# Stepwise edits to a nanobody against phosphoribosyl-ATP pyrophosphatase

Target, phosphoribosyl-ATP pyrophosphatase from Actinomycetes: MKTFESLFAELSEKAANQTPGSLTVDELGKGTHFIGKKIIEEAGETWIAAEYEGAERTAEEMSQLIYHLQVMMIDRGITLDDIYKNL

Starting nanobody, numbered sequentially along the chain: QVQLVESGGGLVQAGASLRLSCAASGSISSSGIITMGWYRQAPGKQRELVAAIDMGDGSANYADSVKGRFTISRDRAKNMVYLQMNSLKPEDTAVYYCNFFQLTELSIENSWGQGTQVTVSS

Predicted complex (target, then binder):
């Protein structure tokens, strides 16, 4: 079972390794514009799932949104503490 | 913050060689993981990894399209990374960007250079 913290640690380590074929490395290589588009896409799918598809699908889409938010954090050098101090 | 200065790009004929250099300066940690590397972006394409090297242990990885032709190396003391590009093909034409990634327990740094043009004519 992953948490927000353990996922971020995993993604950060993948980014540091820069292994070809990793989804996280691929998206980081494409850059901020690409990652931002993925965030918008997953946010939209979260909205649609909430309106029409039910809680299980909404949670799946929220999980994808969280993933891409964390990729953006890594892209911009934003840490967990940076997020938490604003909550 | 880390600043990156690339050099070594240019216009060459197919089969020629070029050597790119990238110097990192600024807030570079003595602890944690530091990886430097090169990405490239051809017109109308997404930016893609070319090669990366762990500045600590020197382990490197390469995109399949450049294996055997390109060699990445580093100078740890000067915080520099180099890309030796041999047997250049027109398909290697792109803007080449240096990347600096630093992961410590307390911080993440992901910095990009402004890019250097490599053009390979047939």
């Amino acid at each position: 079972m992953k948490t927000f913290e353990s996922l971020f640690a995993e993604l950060s380590e993948k980014a540091a390794n820069q292994t070809p074929g990793s989804l996280t490395v691929d998206e980081l290589g494409k850059g901020t514009h690409f990652i931002g588009k993925k965030i918008i896409e997953e946010a939209g799918e979260t909205w649609i799932a909430a309106e029409y598809e039910g809680a299980e699908r909404t949670a799946e889409e929220m999980s994808q949104l969280i993933y891409h938010l964390q990729v953006m954090m890594i892209d911009r050098g934003i840490t967990l503490d940076d997020i938490y101090k604003n909550l | 913050q880390v600043q990156l200065v690339e050099s070594g790009g240019g216009l060459v004929q197919a089969g020629a060689s070029l050597r790119l250099s990238c110097a990192a300066s600024g807030s570079i940690s003595s602890s944690g993981i530091i990886t430097m590397g090169w990405y490239r972006q051809a017109p109308g394409k997404q930016r893609e990894l070319v090669a990366a090297i762990d500045m600590g242990d020197g382990s490197a990885n390469y995109a399949d399209s450049v294996k055997g032709r390109f060699t990445i190396s580093r100078d740890r003391a000067k915080n520099m990374v180099y890309l030796q590009m041999n047997s250049l093909k027109p398909e290697d034409t792109a803007v080449y960007y240096c990347n600096f990634f630093q992961l410590t327990e307390l911080s993440i740094e992901n910095s990009w250079g402004q890019g250097t043009q490599v053009t390979v004519s047939s």

All structures and effects on binding described here were computed predictions, and none was measured in a laboratory.

## Step 1. Asn99 to Thr

When Asn99 to Thr was introduced into the binder's CDR3, predicted binding became much looser. Asn99 had hydrogen-bonded to target Gln18, whereas the variant could not be placed reliably on the target. The shorter threonine may not have reached that partner. The starting design remained the reference.

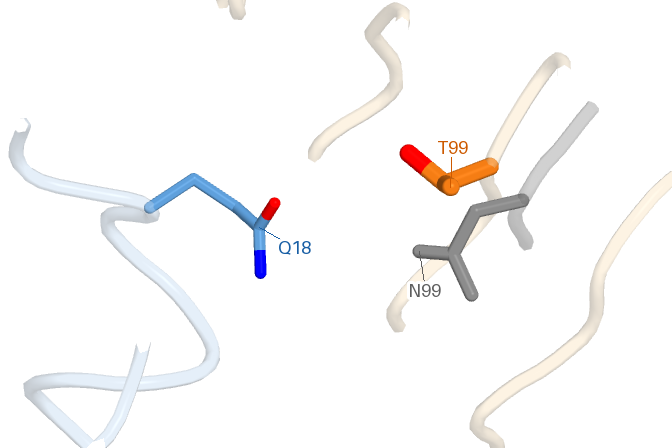
Asn99 to Thr beside target Gln18, with the old side chain gray, the new one orange and the target blue. Only one of the repeated predictions is pictured each time, with dashes for its possible hydrogen bonds; the description keeps to bonds found in a majority of the models.

## Step 2. Ser107 to Asn and Ile108 to Ser

For Ser107 to Asn with Ile108 to Ser, both in CDR3, computed binding was much weaker. Ile108 had rested against target Phe8 and Gly77, while Ser107 only grazed target Thr79. No dependable complex emerged. Loss of the hydrophobic contact was a plausible cause, but the edits were not separated.

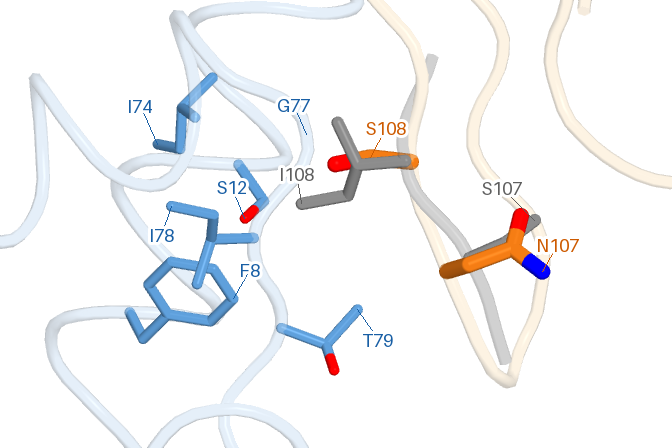
Ser107 to Asn and Ile108 to Ser, overlaid on the reference pose, near target Phe8, Gly77 and Thr79.

## Step 3. Thr35 to Asp

The predicted outcome of Thr35 to Asp for target engagement was a large loss. This CDR1 threonine had hydrogen-bonded to the backbone of target Ala16 and lain against target Gln18. The variant's placement was uncertain, perhaps because aspartate replaced a hydrogen-bond donor with a charge that is costly to bury.

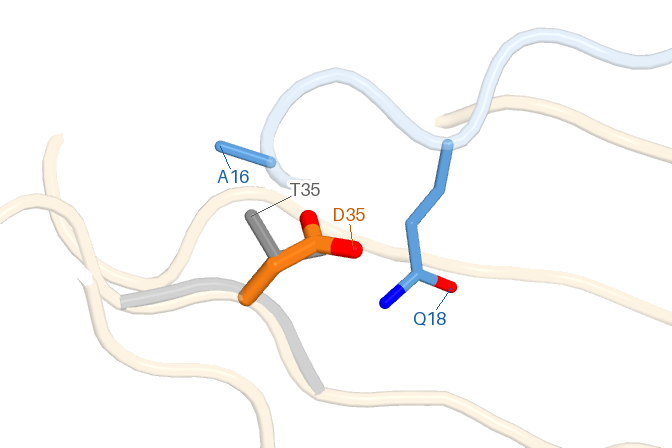
Thr35 to Asp, overlaid on the reference pose, near target Ala16 and Gln18.

## Step 4. Phe101 to Ala and Leu103 to Ile

Introducing Phe101 to Ala and Leu103 to Ile into CDR3 greatly loosened modelled binding. Phe101 had covered target Ala15, Ala16 and Ile74, and Leu103 had met target Ser12 and Ala16. The variant had no well-defined binding mode. Either the missing ring or the altered branching could have disrupted this helical contact.

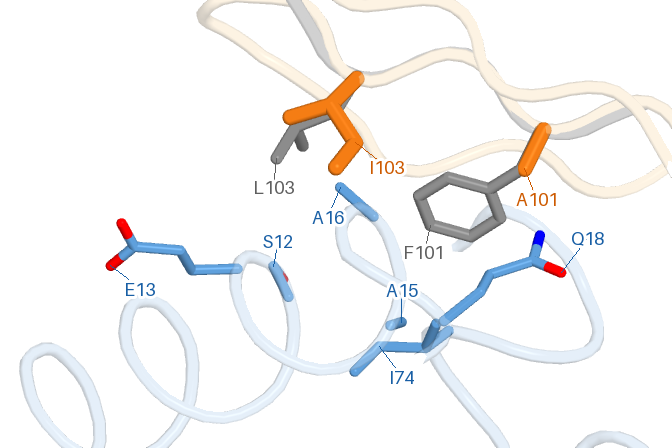
Phe101 to Ala and Leu103 to Ile, overlaid on the reference pose, near target Ser12, Ala15, Ala16 and Ile74.

## Step 5. Ser59 to Lys

Computation for Ser59 to Lys, in CDR2, gave tighter binding. Neither residue touched the target consistently, so the contacts did not explain the gain. This variant became the reference.

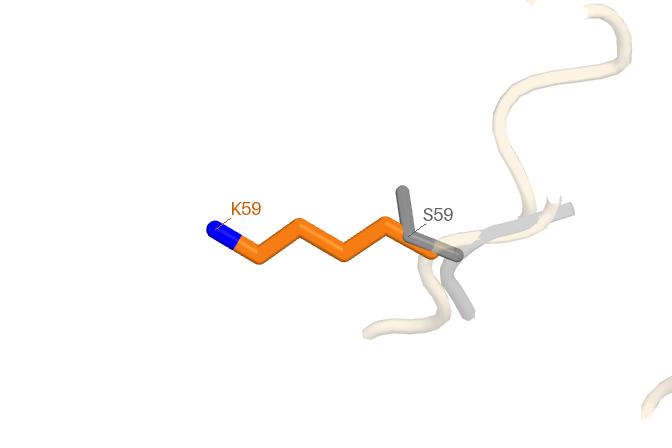
Ser59 to Lys, with no target residue close enough to draw.

## Step 6. Leu103 to Asn

The expected effect of Leu103 to Asn on engagement was a large loss. The CDR3 leucine had leaned on target Ser12 and Ala16, and without it the complex could not be modelled reliably. Because asparagine is broadly similar in shape but polar, the result suggested a need for nonpolar surface here.

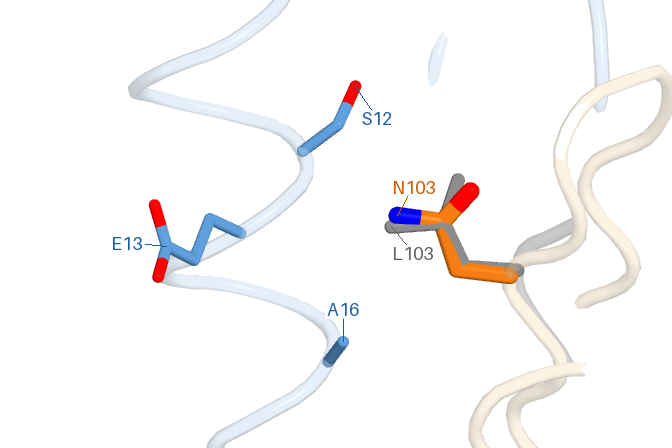
Leu103 to Asn, overlaid on the reference pose, near target Ser12, Glu13 and Ala16.

## Step 7. Leu106 to Thr

With Leu106 to Thr in CDR3, predicted binding tightened. Both residues merely brushed target Thr79, leaving no clear explanation in the contacts. A smaller, more polar residue may have suited the rim of the interface. The edit joined Lys59 in the reference.

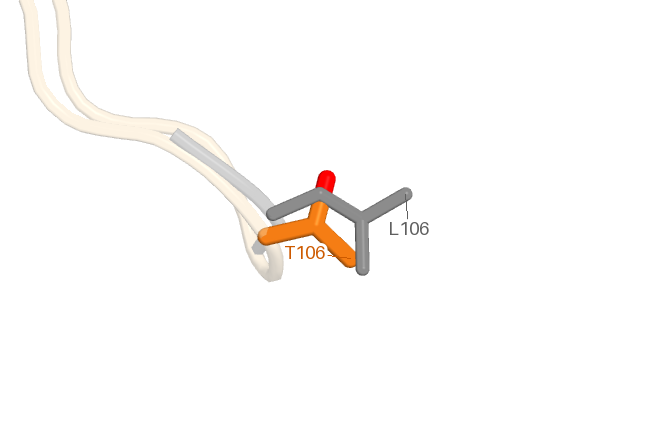
Leu106 to Thr, with no target residue near enough to show.

## Step 8. Ile33 to Lys

For Ile33 to Lys, in CDR1, computed binding was far weaker. Lysine kept the isoleucine's contact with target Ala16 and added a hydrogen bond to target Asn17. The contacts alone thus did not explain the loss, although the cost of partly burying a charge may have outweighed the new bond.

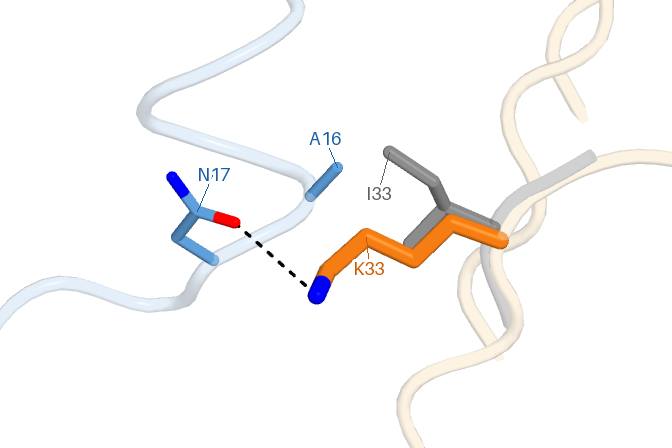
Ile33 to Lys beside target Ala16 and Asn17.

## Step 9. Leu103 to Ile and Ile108 to Leu

The modelled outcome of Leu103 to Ile with Ile108 to Leu was a large loss of engagement. In CDR3, residue 103 now only skimmed target Ser12 and Ala16, while residue 108 kept target Gly77 but exchanged target Phe8 for Ile74. Binder Ile33 also lost contact with target Ala16. Since both edits swapped isomers, shape appeared to matter beyond hydrophobicity.

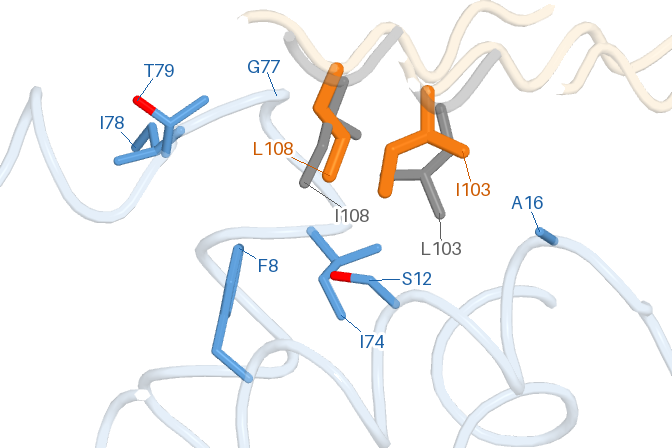
Leu103 to Ile and Ile108 to Leu near target Phe8, Ser12, Ala16, Ile74 and Gly77.

## Step 10. Glu109 to Thr

Introducing Glu109 to Thr tightened predicted binding. This CDR3 position made no persistent target contact before or after, so any benefit was presumably indirect, through charge or loop conformation. The edit was carried into the reference.

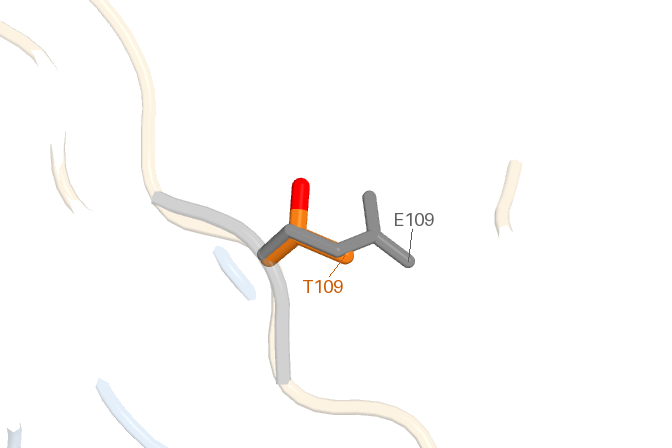
Glu109 to Thr, with no target residue within drawing range.

## Step 11. Leu103 to Ile and Ile108 to Val

Computation for Leu103 to Ile with Ile108 to Val gave much weaker binding. Binder residue 103 still met target Ser12 and Ala16, and Val108 retained target Phe8 and Gly77 while adding Ile74. These contacts did not account for the decline. All three variants carrying Ile103 fared poorly, but that edit was never tested alone.

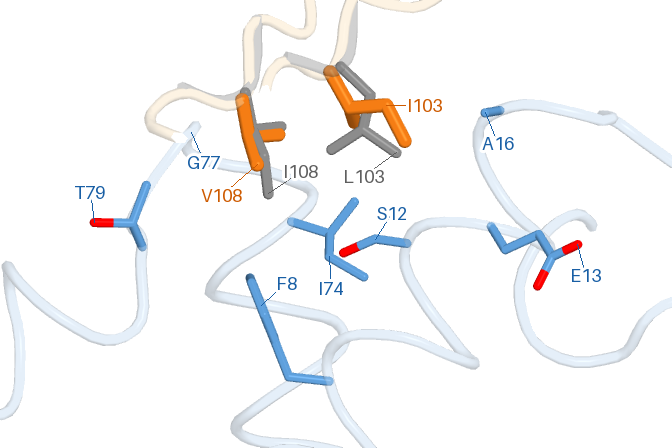
Leu103 to Ile and Ile108 to Val near target Phe8, Ser12, Ala16, Ile74 and Gly77.

## Step 12. Ser29 to Leu and Met36 to Arg

The predicted outcome of Ser29 to Leu with Met36 to Arg, both in CDR1, was improved engagement. Neither position held a lasting target contact in either design, but binder Ile108 gained one with target Ile74. A subtle repositioning was possible, though neither edit could be credited individually. Both entered the reference.

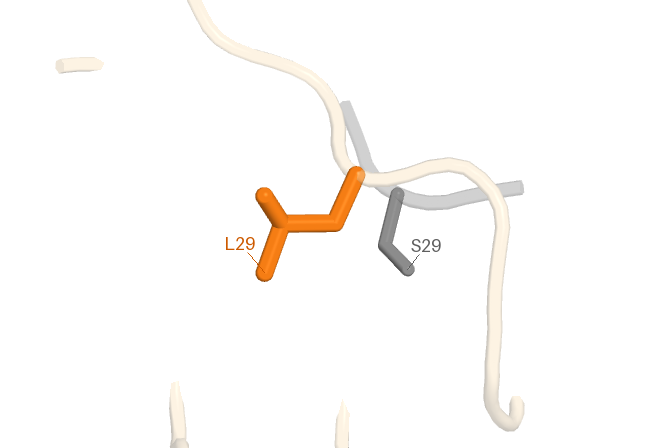
Ser29 to Leu, with no target residue close enough to appear.

## Step 13. Phe101 to Trp

When Phe101 to Trp was introduced into CDR3, modelled binding loosened sharply. The larger ring kept target Ala15 and Ile74, left Ala16, and reached Gln18 and Leu28. Binder Ile108 gained target Ser12, but binder Leu49 lost target Pro20. Hydrogen bonds from binder Asn99 to target Gln18 and from binder Asn61 to the target Asn17 backbone also disappeared. The added bulk seemed to disturb the fit of this target loop.

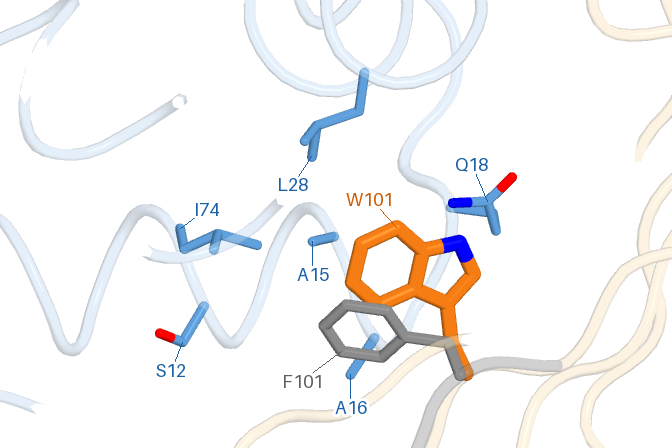
Phe101 to Trp among target Ala15, Ala16, Gln18, Leu28 and Ile74.

## Step 14. Gly37 to Gln

For Gly37 to Gln, in CDR1, computed binding was much weaker. Glycine had scarcely reached target Gln18, whereas glutamine pressed against it and formed a hydrogen bond. Binder Ile33 also gained contact with target Ala16. However, binder Tyr39 and Leu49 lost their packing with target Gln18 and Pro20, respectively, and binder Asn61 lost its bond to the target Asn17 backbone. Glycine probably left room that the loop needed.

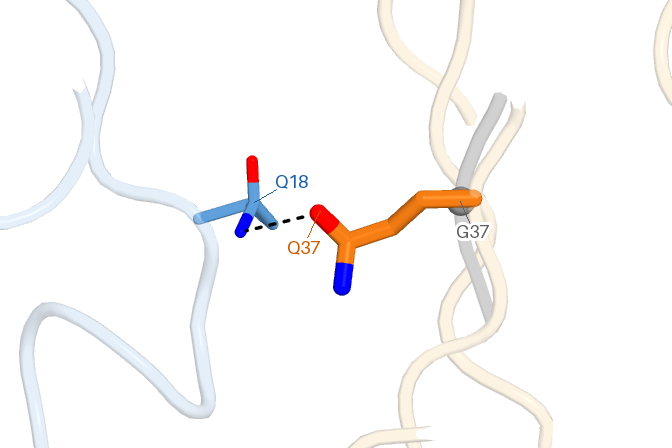
Gly37 to Gln beside target Gln18.

## Step 15. Ile108 to Phe

The expected result of Ile108 to Phe was a large loss of engagement. The CDR3 isoleucine had nestled among target Phe8, Ile74 and Gly77, whereas the variant found no convincing orientation. The aromatic ring was probably too large for this hydrophobic site.

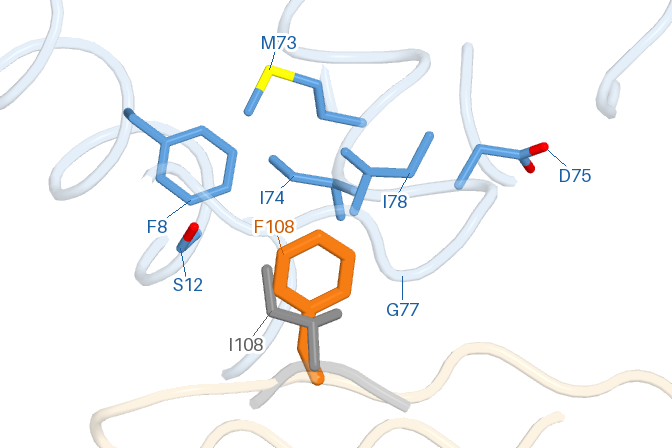
Ile108 to Phe among target Phe8, Ile74 and Gly77.

## Step 16. Phe101 to Val

With Phe101 to Val, predicted binding was far looser. Valine retained target Ala16 but lost Ala15 and Ile74. Further along CDR3, Ile108 traded target Phe8 and Gly77 for Ser12, and binder Asn110 lost its hydrogen bond to the target Asp75 backbone. The phenyl ring therefore appeared to help seat the rest of CDR3.

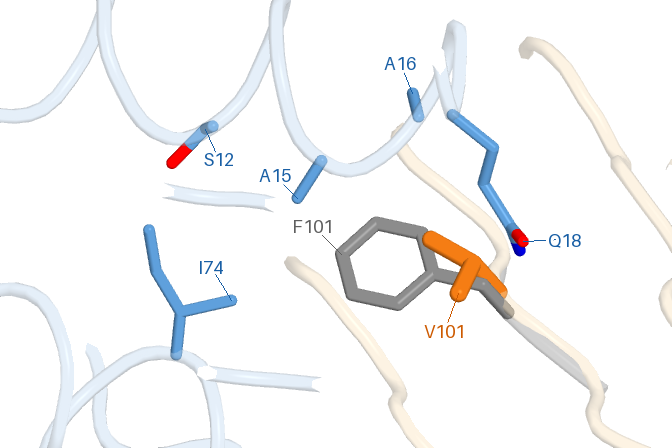
Phe101 to Val near target Ala15, Ala16 and Ile74.

## Step 17. Ala52 to Trp

Computation for Ala52 to Trp, in CDR2, gave much weaker binding. The alanine had sat against target Gln18, and the variant yielded no trustworthy complex. An indole in place of a methyl group probably crowded the target loop. The reference was unchanged.

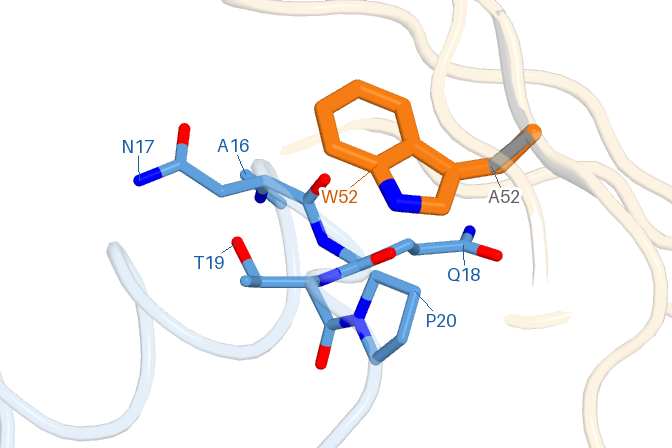
Ala52 to Trp, overlaid on the reference pose, near target Asn17, Gln18 and Pro20.

## Final design and target preferences

The best design was the reference established in step 12: QVQLVESGGGLVQAGASLRLSCAASGSILSSGIITRGWYRQAPGKQRELVAAIDMGDGKANYADSVKGRFTISRDRAKNMVYLQMNSLKPEDTAVYYCNFFQLTETSITNSWGQGTQVTVSS

It carried Ser29 to Leu, Met36 to Arg, Ser59 to Lys, Leu106 to Thr and Glu109 to Thr. Its predicted binding was far better than that of the starting design, and its interface was modelled with confidence.

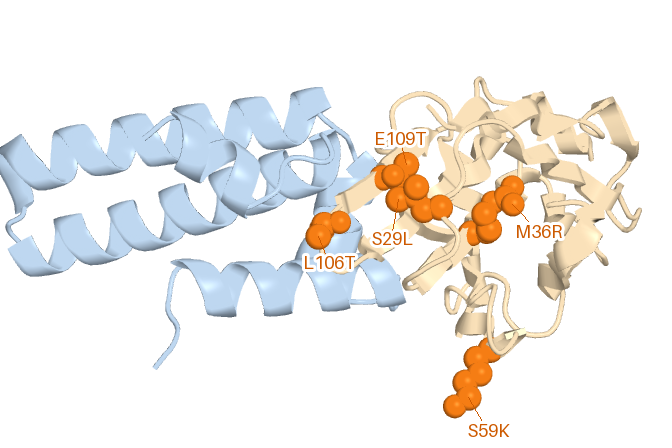
The final complex, with the target pale blue, the binder pale orange and side chains that differ from the start as orange spheres.

Around target Gln18, the predictions favored neutral hydrogen-bonding residues on the binder, Thr35 and Asn99, together with the small Gly37 and Ala52. Against the target helices, they favored closely fitted hydrophobic CDR3 residues: Phe101 on target Ala15, Ala16 and Ile74, Leu103 on target Ser12 and Ala16, and Ile108 on target Phe8, Ile74 and the adjoining Gly77.

Other binder positions supported the interface but were never varied. Tyr39 hydrogen-bonded to target Gln18, while Arg47, Asn61 and Asn110 bonded to the target backbone. Binder Gln46, Leu49 and Trp112 lay against target Lys30, Pro20 and Gly29, respectively.

Overall, the predictions favored preserving this core and editing positions with little or no target contact. They disfavored charge at binder positions 33 and 35, bulk at 37, 52 and 108, a shorter residue at 99, resizing at 101 and polarity at 103, even where an edit added a hydrogen bond.